# Reading a nanobody interface on a heavy-metal-associated domain

The starting design is a 126-residue nanobody (VHH) whose three CDR loops sit against a largely helical face of its target, a heavy-metal-associated domain-containing protein from Leptothrix ochracea. Every structure and binding outcome here is computed; nothing has been measured.

Target sequence: MTALIELTLPDMNCGHCVATITRVLTEQDPEARIEPDLTTKRVRFTTQLNEASLRSLLDDEGFTPA

Starting design: QVQLQESGGGLVAAGGSLRLSCAASGNISSIDYMGWYRQAPGKERELVASIIRLDVTLYADSVKGRFTISRDNAKNTVYLAMASLKPEDTAVYYCAAFALIRGSSGRGSHEFIDYWGQGTQVTVSS

Folding the sequences together gives this model.
Amino acid sequence: MTALIELTLPDMNCGHCVATITRVLTEQDPEARIEPDLTTKRVRFTTQLNEASLRSLLDDEGFTPA
Amino acid sequence: QVQLQESGGGLVAAGGSLRLSCAASGNISSIDYMGWYRQAPGKERELVASIIRLDVTLYADSVKGRFTISRDNAKNTVYLAMASLKPEDTAVYYCAAFALIRGSSGRGSHEFIDYWGQGTQVTVSS
């Protein structure tokens, strides 16, 4: 079941960050989509992961959601 | 090891267009994303555009709406289409490729191996 989840990732500041987030998410959900905005630090996720799992995944990678 | 070869730079009048190309060769299956950077005299190298997995693209605010990054996976080549060029776009443009080095446990390692081309000069005359 796919959902749209929007999170603020204050530590997402460059292309390396976006590439890391994309890789770790697609390893868990190969059909996920990501719409990052480096100016606002917001990311719109389209994923089968629930929000708790997504938050835990991002936190483990150093991108603790606000 | 990855080798990057840029082409397409040159001198162009303001308002003109150029297309840069970056051909990648070598161990290219390891690359996570590619991009274009530029460095004007006396300034730090800055991001211009990146193309990442799932065709996620990032652009510097100064080039949004004028520059387009694209990829031809069959040729292992990334392009930068530059339109509406301004004298402020004058710089050496570098192609870069980045391969993520995962930590042993995947515990948030963000280290990348970076590969750089030799650069191609873009000069926009007023």

Numbering runs sequentially along each chain, without an antibody scheme. Residues belong to the binder unless marked as the target's.

In CDR1, D32 forms a salt bridge with target R23, and Y33 covers target G15, H16 and A19. CDR2 lies along the same helix and reaches target P36 and L38. In CDR3, F98 and F112 meet target H16, while H110 rests on target T20 and F63. Each mutant is compared with the baseline, the best design so far.

## L100->E

What does a negative charge do at this CDR3 position?

Result: Predicted affinity decreases, so L100 stays. The leucine only grazes target T20 and R23. Glutamate might seem a partner for that arginine, but the mutant cannot be placed reliably on the target, leaving no contacts to explain the loss.

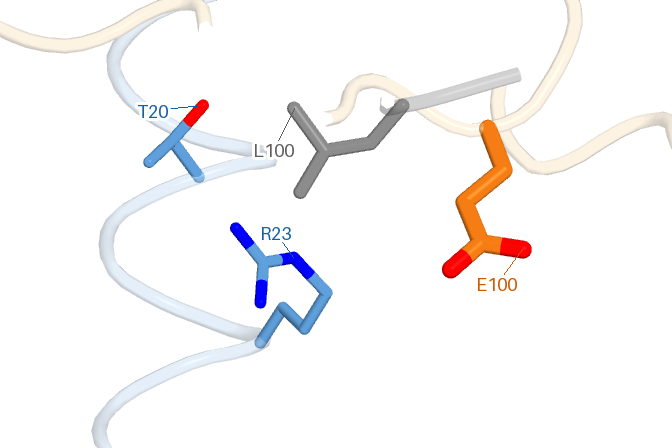
L100->E, with the old side chain in gray, the new one in orange, and target T20 and R23 in blue. The close-ups each come from a single predicted structure, whose polar contacts are dashed; the description keeps to bonds found in a majority of the models.

## Y33->E

How does the design respond when a CDR1 ring becomes an acid?

Result: Predicted affinity increases, and E33 enters the baseline. Tyrosine lies against target G15, H16 and A19, hydrogen bonding to the histidine's backbone and side chain. Glutamate keeps only the side-chain bond, while R107 gains a salt bridge and a backbone hydrogen bond to target D59. The benefit may come from pairing a carboxylate with histidine, from the new CDR3 contacts, or both.

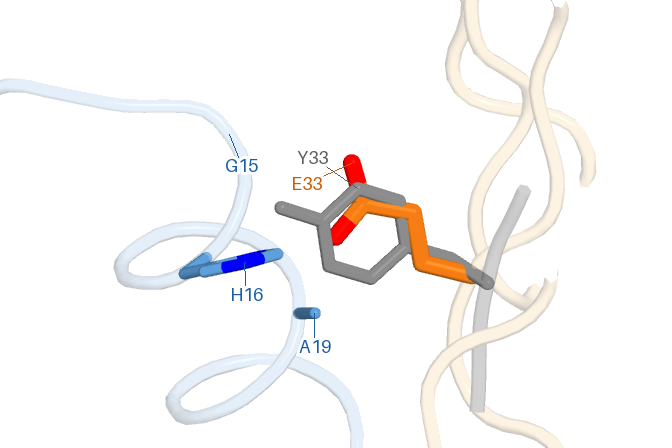
Y33->E beside target G15, H16 and A19.

## S105->R

Does a long, positive side chain matter here in CDR3?

Result: Predicted affinity is essentially unchanged, and the baseline keeps S105. Neither residue holds a lasting contact with the target, so the added charge probably finds no partner.

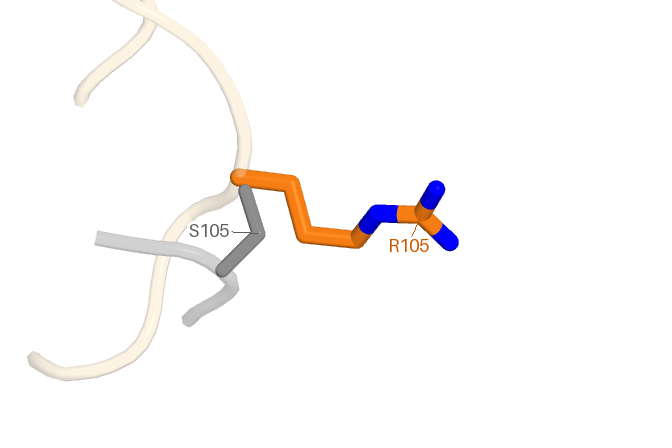
S105->R, with no target residue near enough to show.

## I52->L

What follows from moving a side-chain branch in CDR2?

Result: The mutant scores above the baseline and replaces it. Isoleucine touches target G15, V18 and A19; leucine keeps the last two and trades the glycine for target T22. Nearby, E33 gains target A19, V56 gains target T22, and L54 exchanges target T22 for target A32. The gain plausibly reflects a better seating of the whole loop.

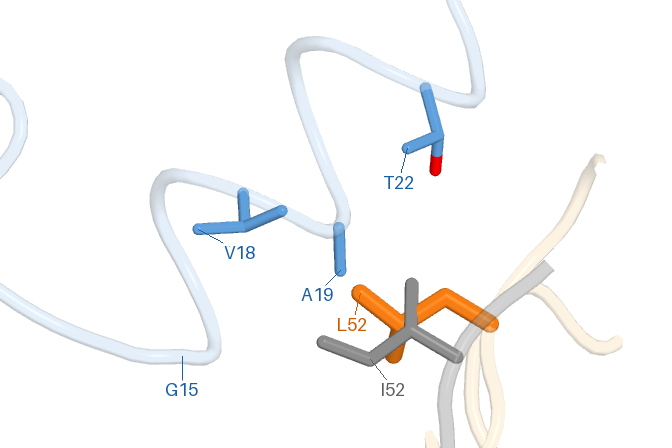
I52->L among target G15, V18, A19 and T22.

## R107->Y

What happens when tyrosine replaces an arginine facing acidic target residues?

Result: The mutant scores level with the baseline, and R107 remains. Arginine makes a salt bridge and a backbone hydrogen bond with target D59, touches target G62 and hydrogen bonds to target T64. Tyrosine simply leans on target D60. The contacts do not explain the tie, though exposed polar bonds often add little because water competes for them.

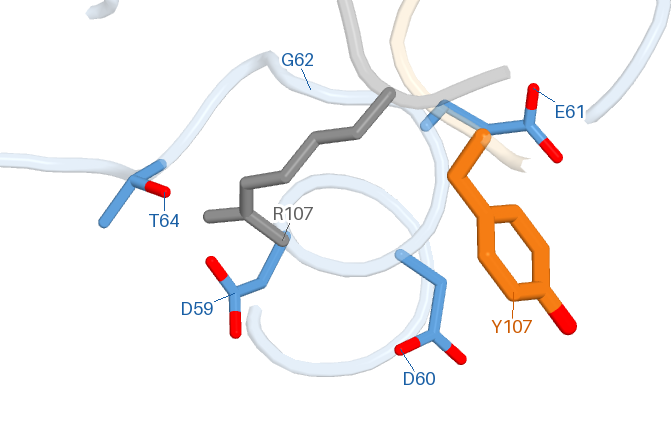
R107->Y near target D59, D60, E61, G62 and T64.

## L100->I

How does leucine's isomer fare in this CDR3 position?

Result: Predicted affinity holds steady, so the substitution is not carried forward. Isoleucine rests more fully on target T20 and R23, but F112 loses target A19. The two changes may offset each other.

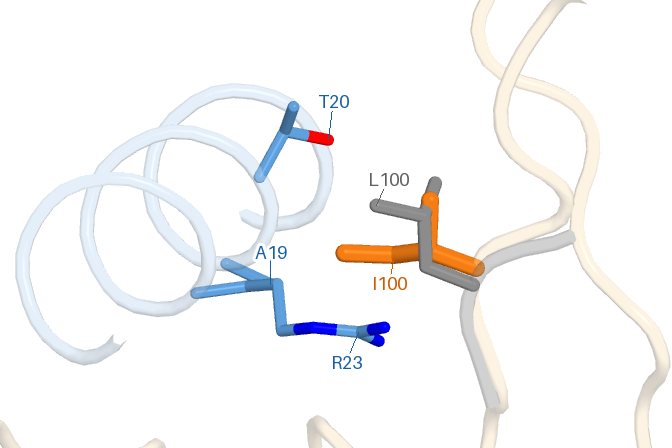
L100->I next to target A19, T20 and R23.

## I31->F

What does an aromatic ring do at this CDR1 position?

Result: The substitution is expected to enhance affinity, and F31 joins E33 and L52 in the baseline. Neither side chain stays in touch with the target, so direct contacts offer no explanation. An effect on the shape of CDR1 is one possibility.

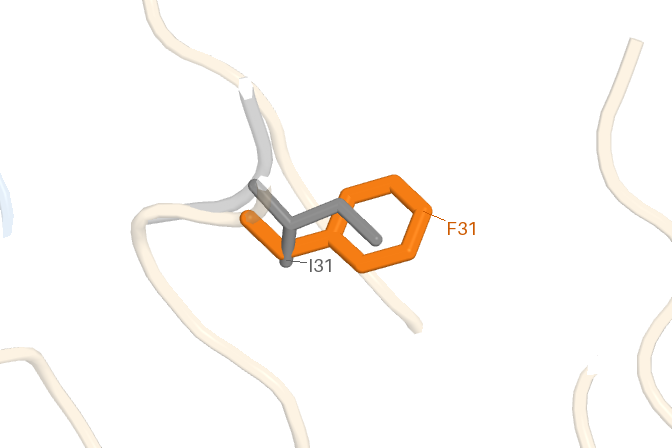
I31->F, with no target residue close enough to draw.

## V56->P

How does CDR2 respond to proline in place of valine?

Result: Predicted affinity is far lower, and V56 stays. Valine nestles against target T22, I34 and P36, whereas proline only brushes target I34. L52 also loses target T22, R53 its packing on target R23, and L54 target L25. New contacts from E33 to target G15 and L58 to target L38 do not compensate. Proline's constrained backbone may distort the loop.

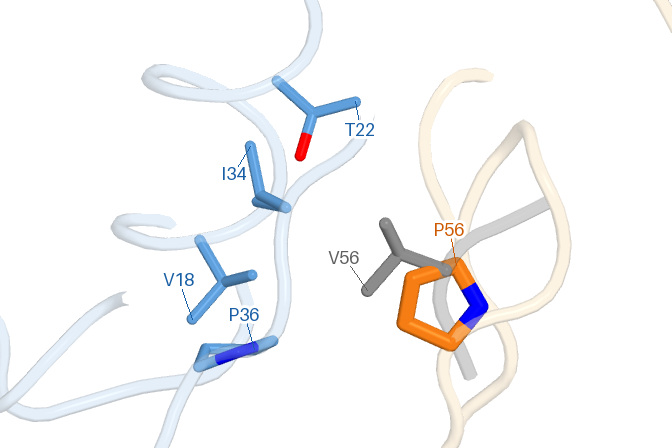
V56->P with target V18, T22, I34 and P36.

## L54->H

What comes of exchanging a CDR2 leucine for a polar ring?

Result: By the model, this mutant is less likely to bind, so L54 is retained. Leucine lies on target L25, T26 and A32. Histidine keeps only target T26 and adds a hydrogen bond to the backbone of target P30. L52 and V56 both leave target T22, although L100 and H110 gain packing. The new bond seems a poor trade for the nonpolar fit.

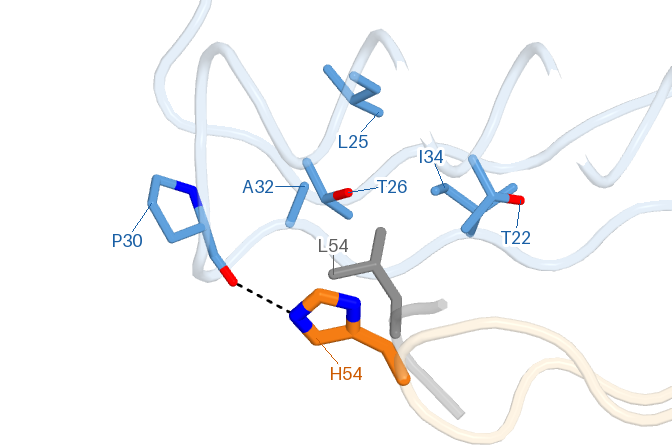
L54->H amid target T22, L25, T26, P30, A32 and I34.

## V56->L

What is the effect of a longer aliphatic side chain here?

Result: Predicted affinity decreases sharply, and the baseline stands. Leucine keeps target P36 but gives up target T22 and I34. L52 loses target T22 and L54 loses target L25 and A32, while L100 picks up target T20. The extra bulk probably displaces CDR2.

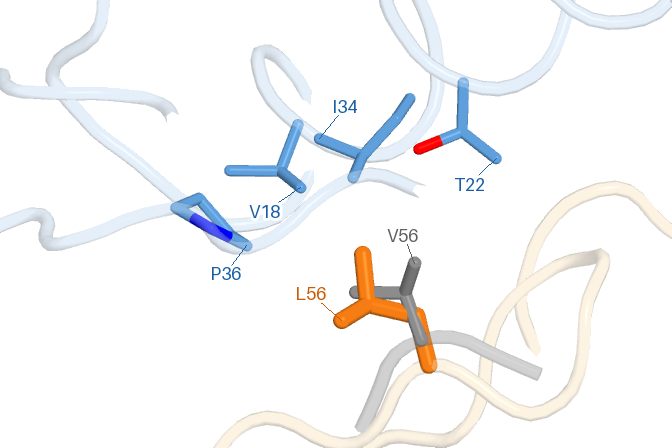
V56->L beside target V18, T22, I34 and P36.

## V56->I

And isoleucine, which branches at the same carbon as valine?

Result: The mutant scores below the baseline, so valine remains. Isoleucine preserves the contacts with target T22, I34 and P36, which may be why it costs less than leucine. Yet L52 again loses target T22, and L54 moves from target L25 and A32 onto target T22. Even one added carbon appears to disturb the neighbours.

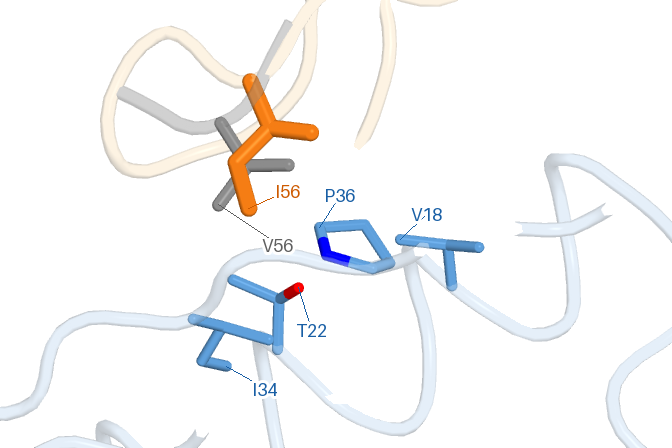
V56->I against target V18, T22, I34 and P36.

## R53->P

R53 sits near the like charge of target R23, so what happens with proline instead?

Result: The substitution is expected to reduce affinity greatly and is set aside. Arginine lies along target T22 and R23; proline just skims target T22. L52 loses target T22, and L54 shifts from target L25 and A32 to target R33. Any relief of repulsion seems outweighed by lost packing and an altered loop.

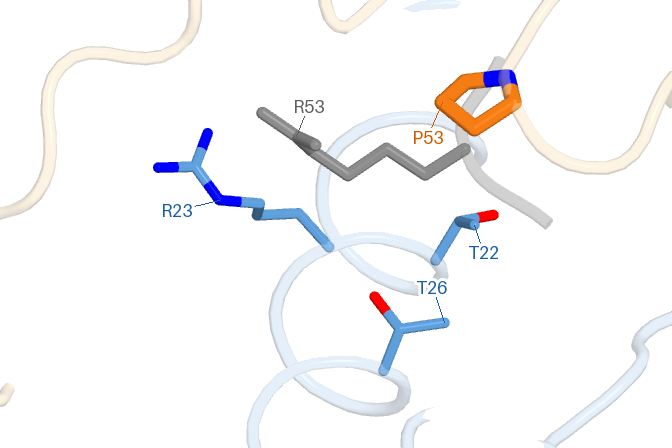
R53->P near target T22, R23 and T26.

## R53->Y

How does a large, neutral ring fare in the same place?

Result: This mutant scores far below the baseline, which keeps R53. Tyrosine contacts target T22 and T26 but leaves target R23. L52 and L54 change partners just as they do with proline, suggesting that bulk alone cannot hold CDR2 in position.

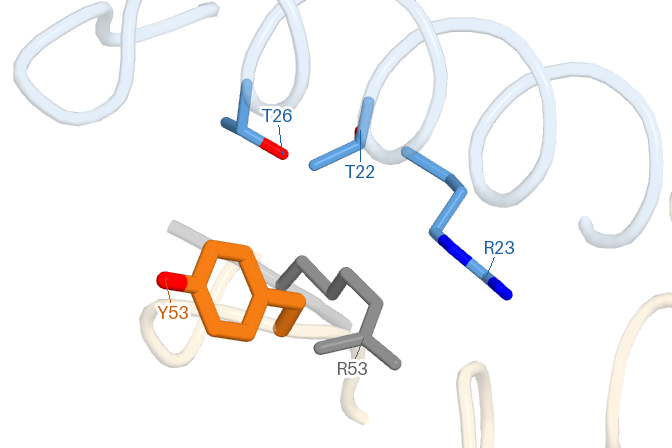
R53->Y with target T22, R23 and T26.

## F98->V

What follows when a CDR3 phenylalanine becomes a smaller hydrophobic residue?

Result: The model makes this mutant much less likely to bind, and F98 stays. Phenylalanine rests against target H16; with valine, no dependable binding arrangement emerges. The ring may be needed to reach the histidine or to support CDR3, and this mutant cannot separate those roles.

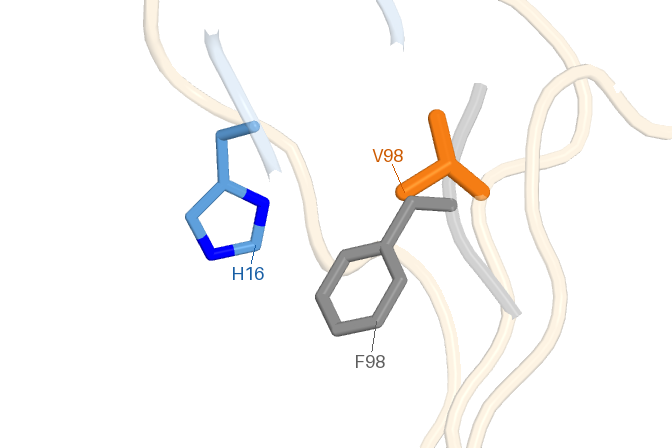
F98->V beside target H16.

## L52->A

What happens when this side chain is trimmed to a methyl group?

Result: Predicted affinity is about the same, and the baseline retains L52. Alanine loses target V18 and A19 but still touches target T22. V56 takes up target V18, and L58 trades target G15 for target L38. Since leucine and alanine both reach target T22 and the original isoleucine does not, placement may matter more here than size.

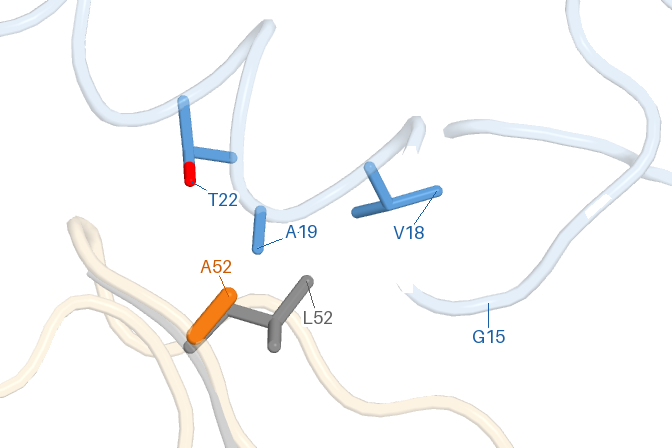
L52->A among target G15, V18, A19 and T22.

## L100->T

How does a small side chain with a hydroxyl compare with leucine?

Result: Predicted affinity is lower, so L100 remains. In the current baseline, leucine lies against target R23. Threonine keeps that contact and adds a hydrogen bond, and the charge of R53 no longer sits close to that target arginine. However, target E61 loses its salt bridge with R102 and its backbone hydrogen bond with H110, which may outweigh the local gains.

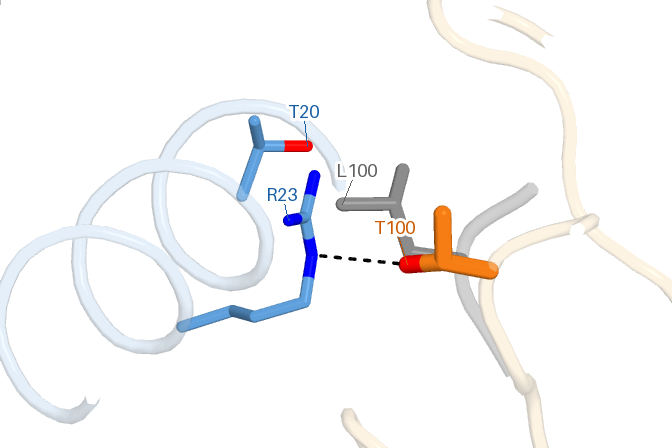
L100->T next to target T20 and R23.

## L100->Y

What if the hydroxyl comes on an aromatic ring?

Result: The mutant scores below the baseline and is not kept. Tyrosine leaves target R23 to lie on target H16 and A19, hydrogen bonding to the histidine. That target residue already has E33, F98 and F112 around it, so another partner may add too little to repay the change.

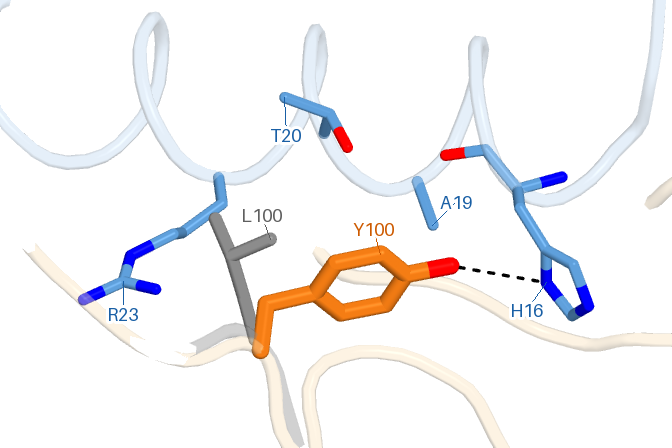
L100->Y with target H16, A19, T20 and R23.

## R53->L

What does an aliphatic side chain do in place of this CDR2 arginine?

Result: Predicted affinity decreases, and R53 stays. Leucine touches target R23 without a like charge, but misses target T22. L52 and V56 lose target T22 too, while L54 moves onto it from target L25. Arginine's value again seems to lie in how it seats the loop.

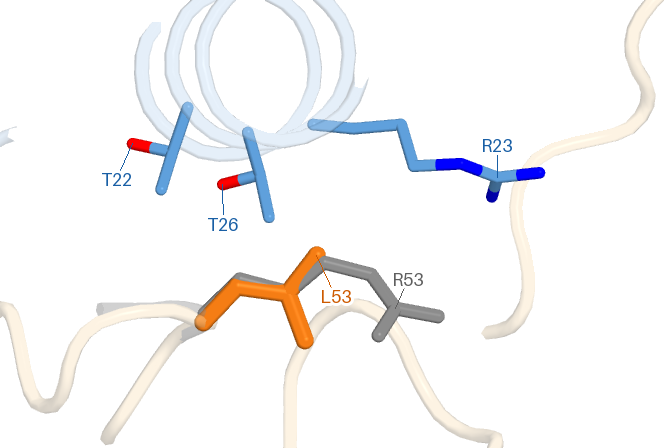
R53->L near target T22, R23 and T26.

## Y33->E, I52->L and I31->F together

The best design carries these three substitutions. Its predicted affinity is far higher than that of the start, and its modelled interface is moderately confident.

Final design: QVQLQESGGGLVAAGGSLRLSCAASGNISSFDEMGWYRQAPGKERELVASILRLDVTLYADSVKGRFTISRDNAKNTVYLAMASLKPEDTAVYYCAAFALIRGSSGRGSHEFIDYWGQGTQVTVSS

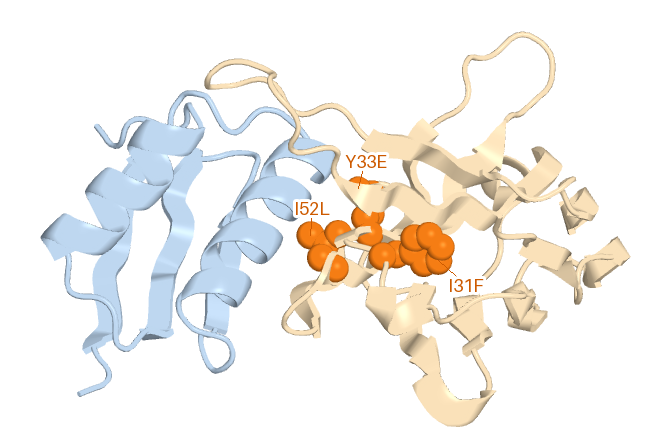
The final complex, with the target in pale blue, the binder in pale orange, and side chains that differ from the start as orange spheres.

## What this target wants from a binder

The predictions favor a closely fitted CDR2 around target T22: arginine at 53 despite the nearby positive charge, nonpolar leucine at 54, and compact valine at 56. Every substitution tried at these positions lowers predicted affinity, and each breaks the contacts of L52 with target T22 and of residue 54 with target L25. Position 52 accepts leucine or alanine.

Around target H16, they favor glutamate over tyrosine at 33 and an aromatic ring at 98. Position 100 does best with aliphatic leucine or isoleucine, and phenylalanine is preferred at 31 without steady contact. The substitutions at 105 and 107 make little difference. D32, L58, R102, H110 and F112 also line the interface, but their preferences are untested.

By these predictions, a designer should avoid proline at 53 or 56, tyrosine or leucine at 53, extra bulk at 56, a small replacement for F98, and polar groups at 54 or 100, even when they offer a new hydrogen bond.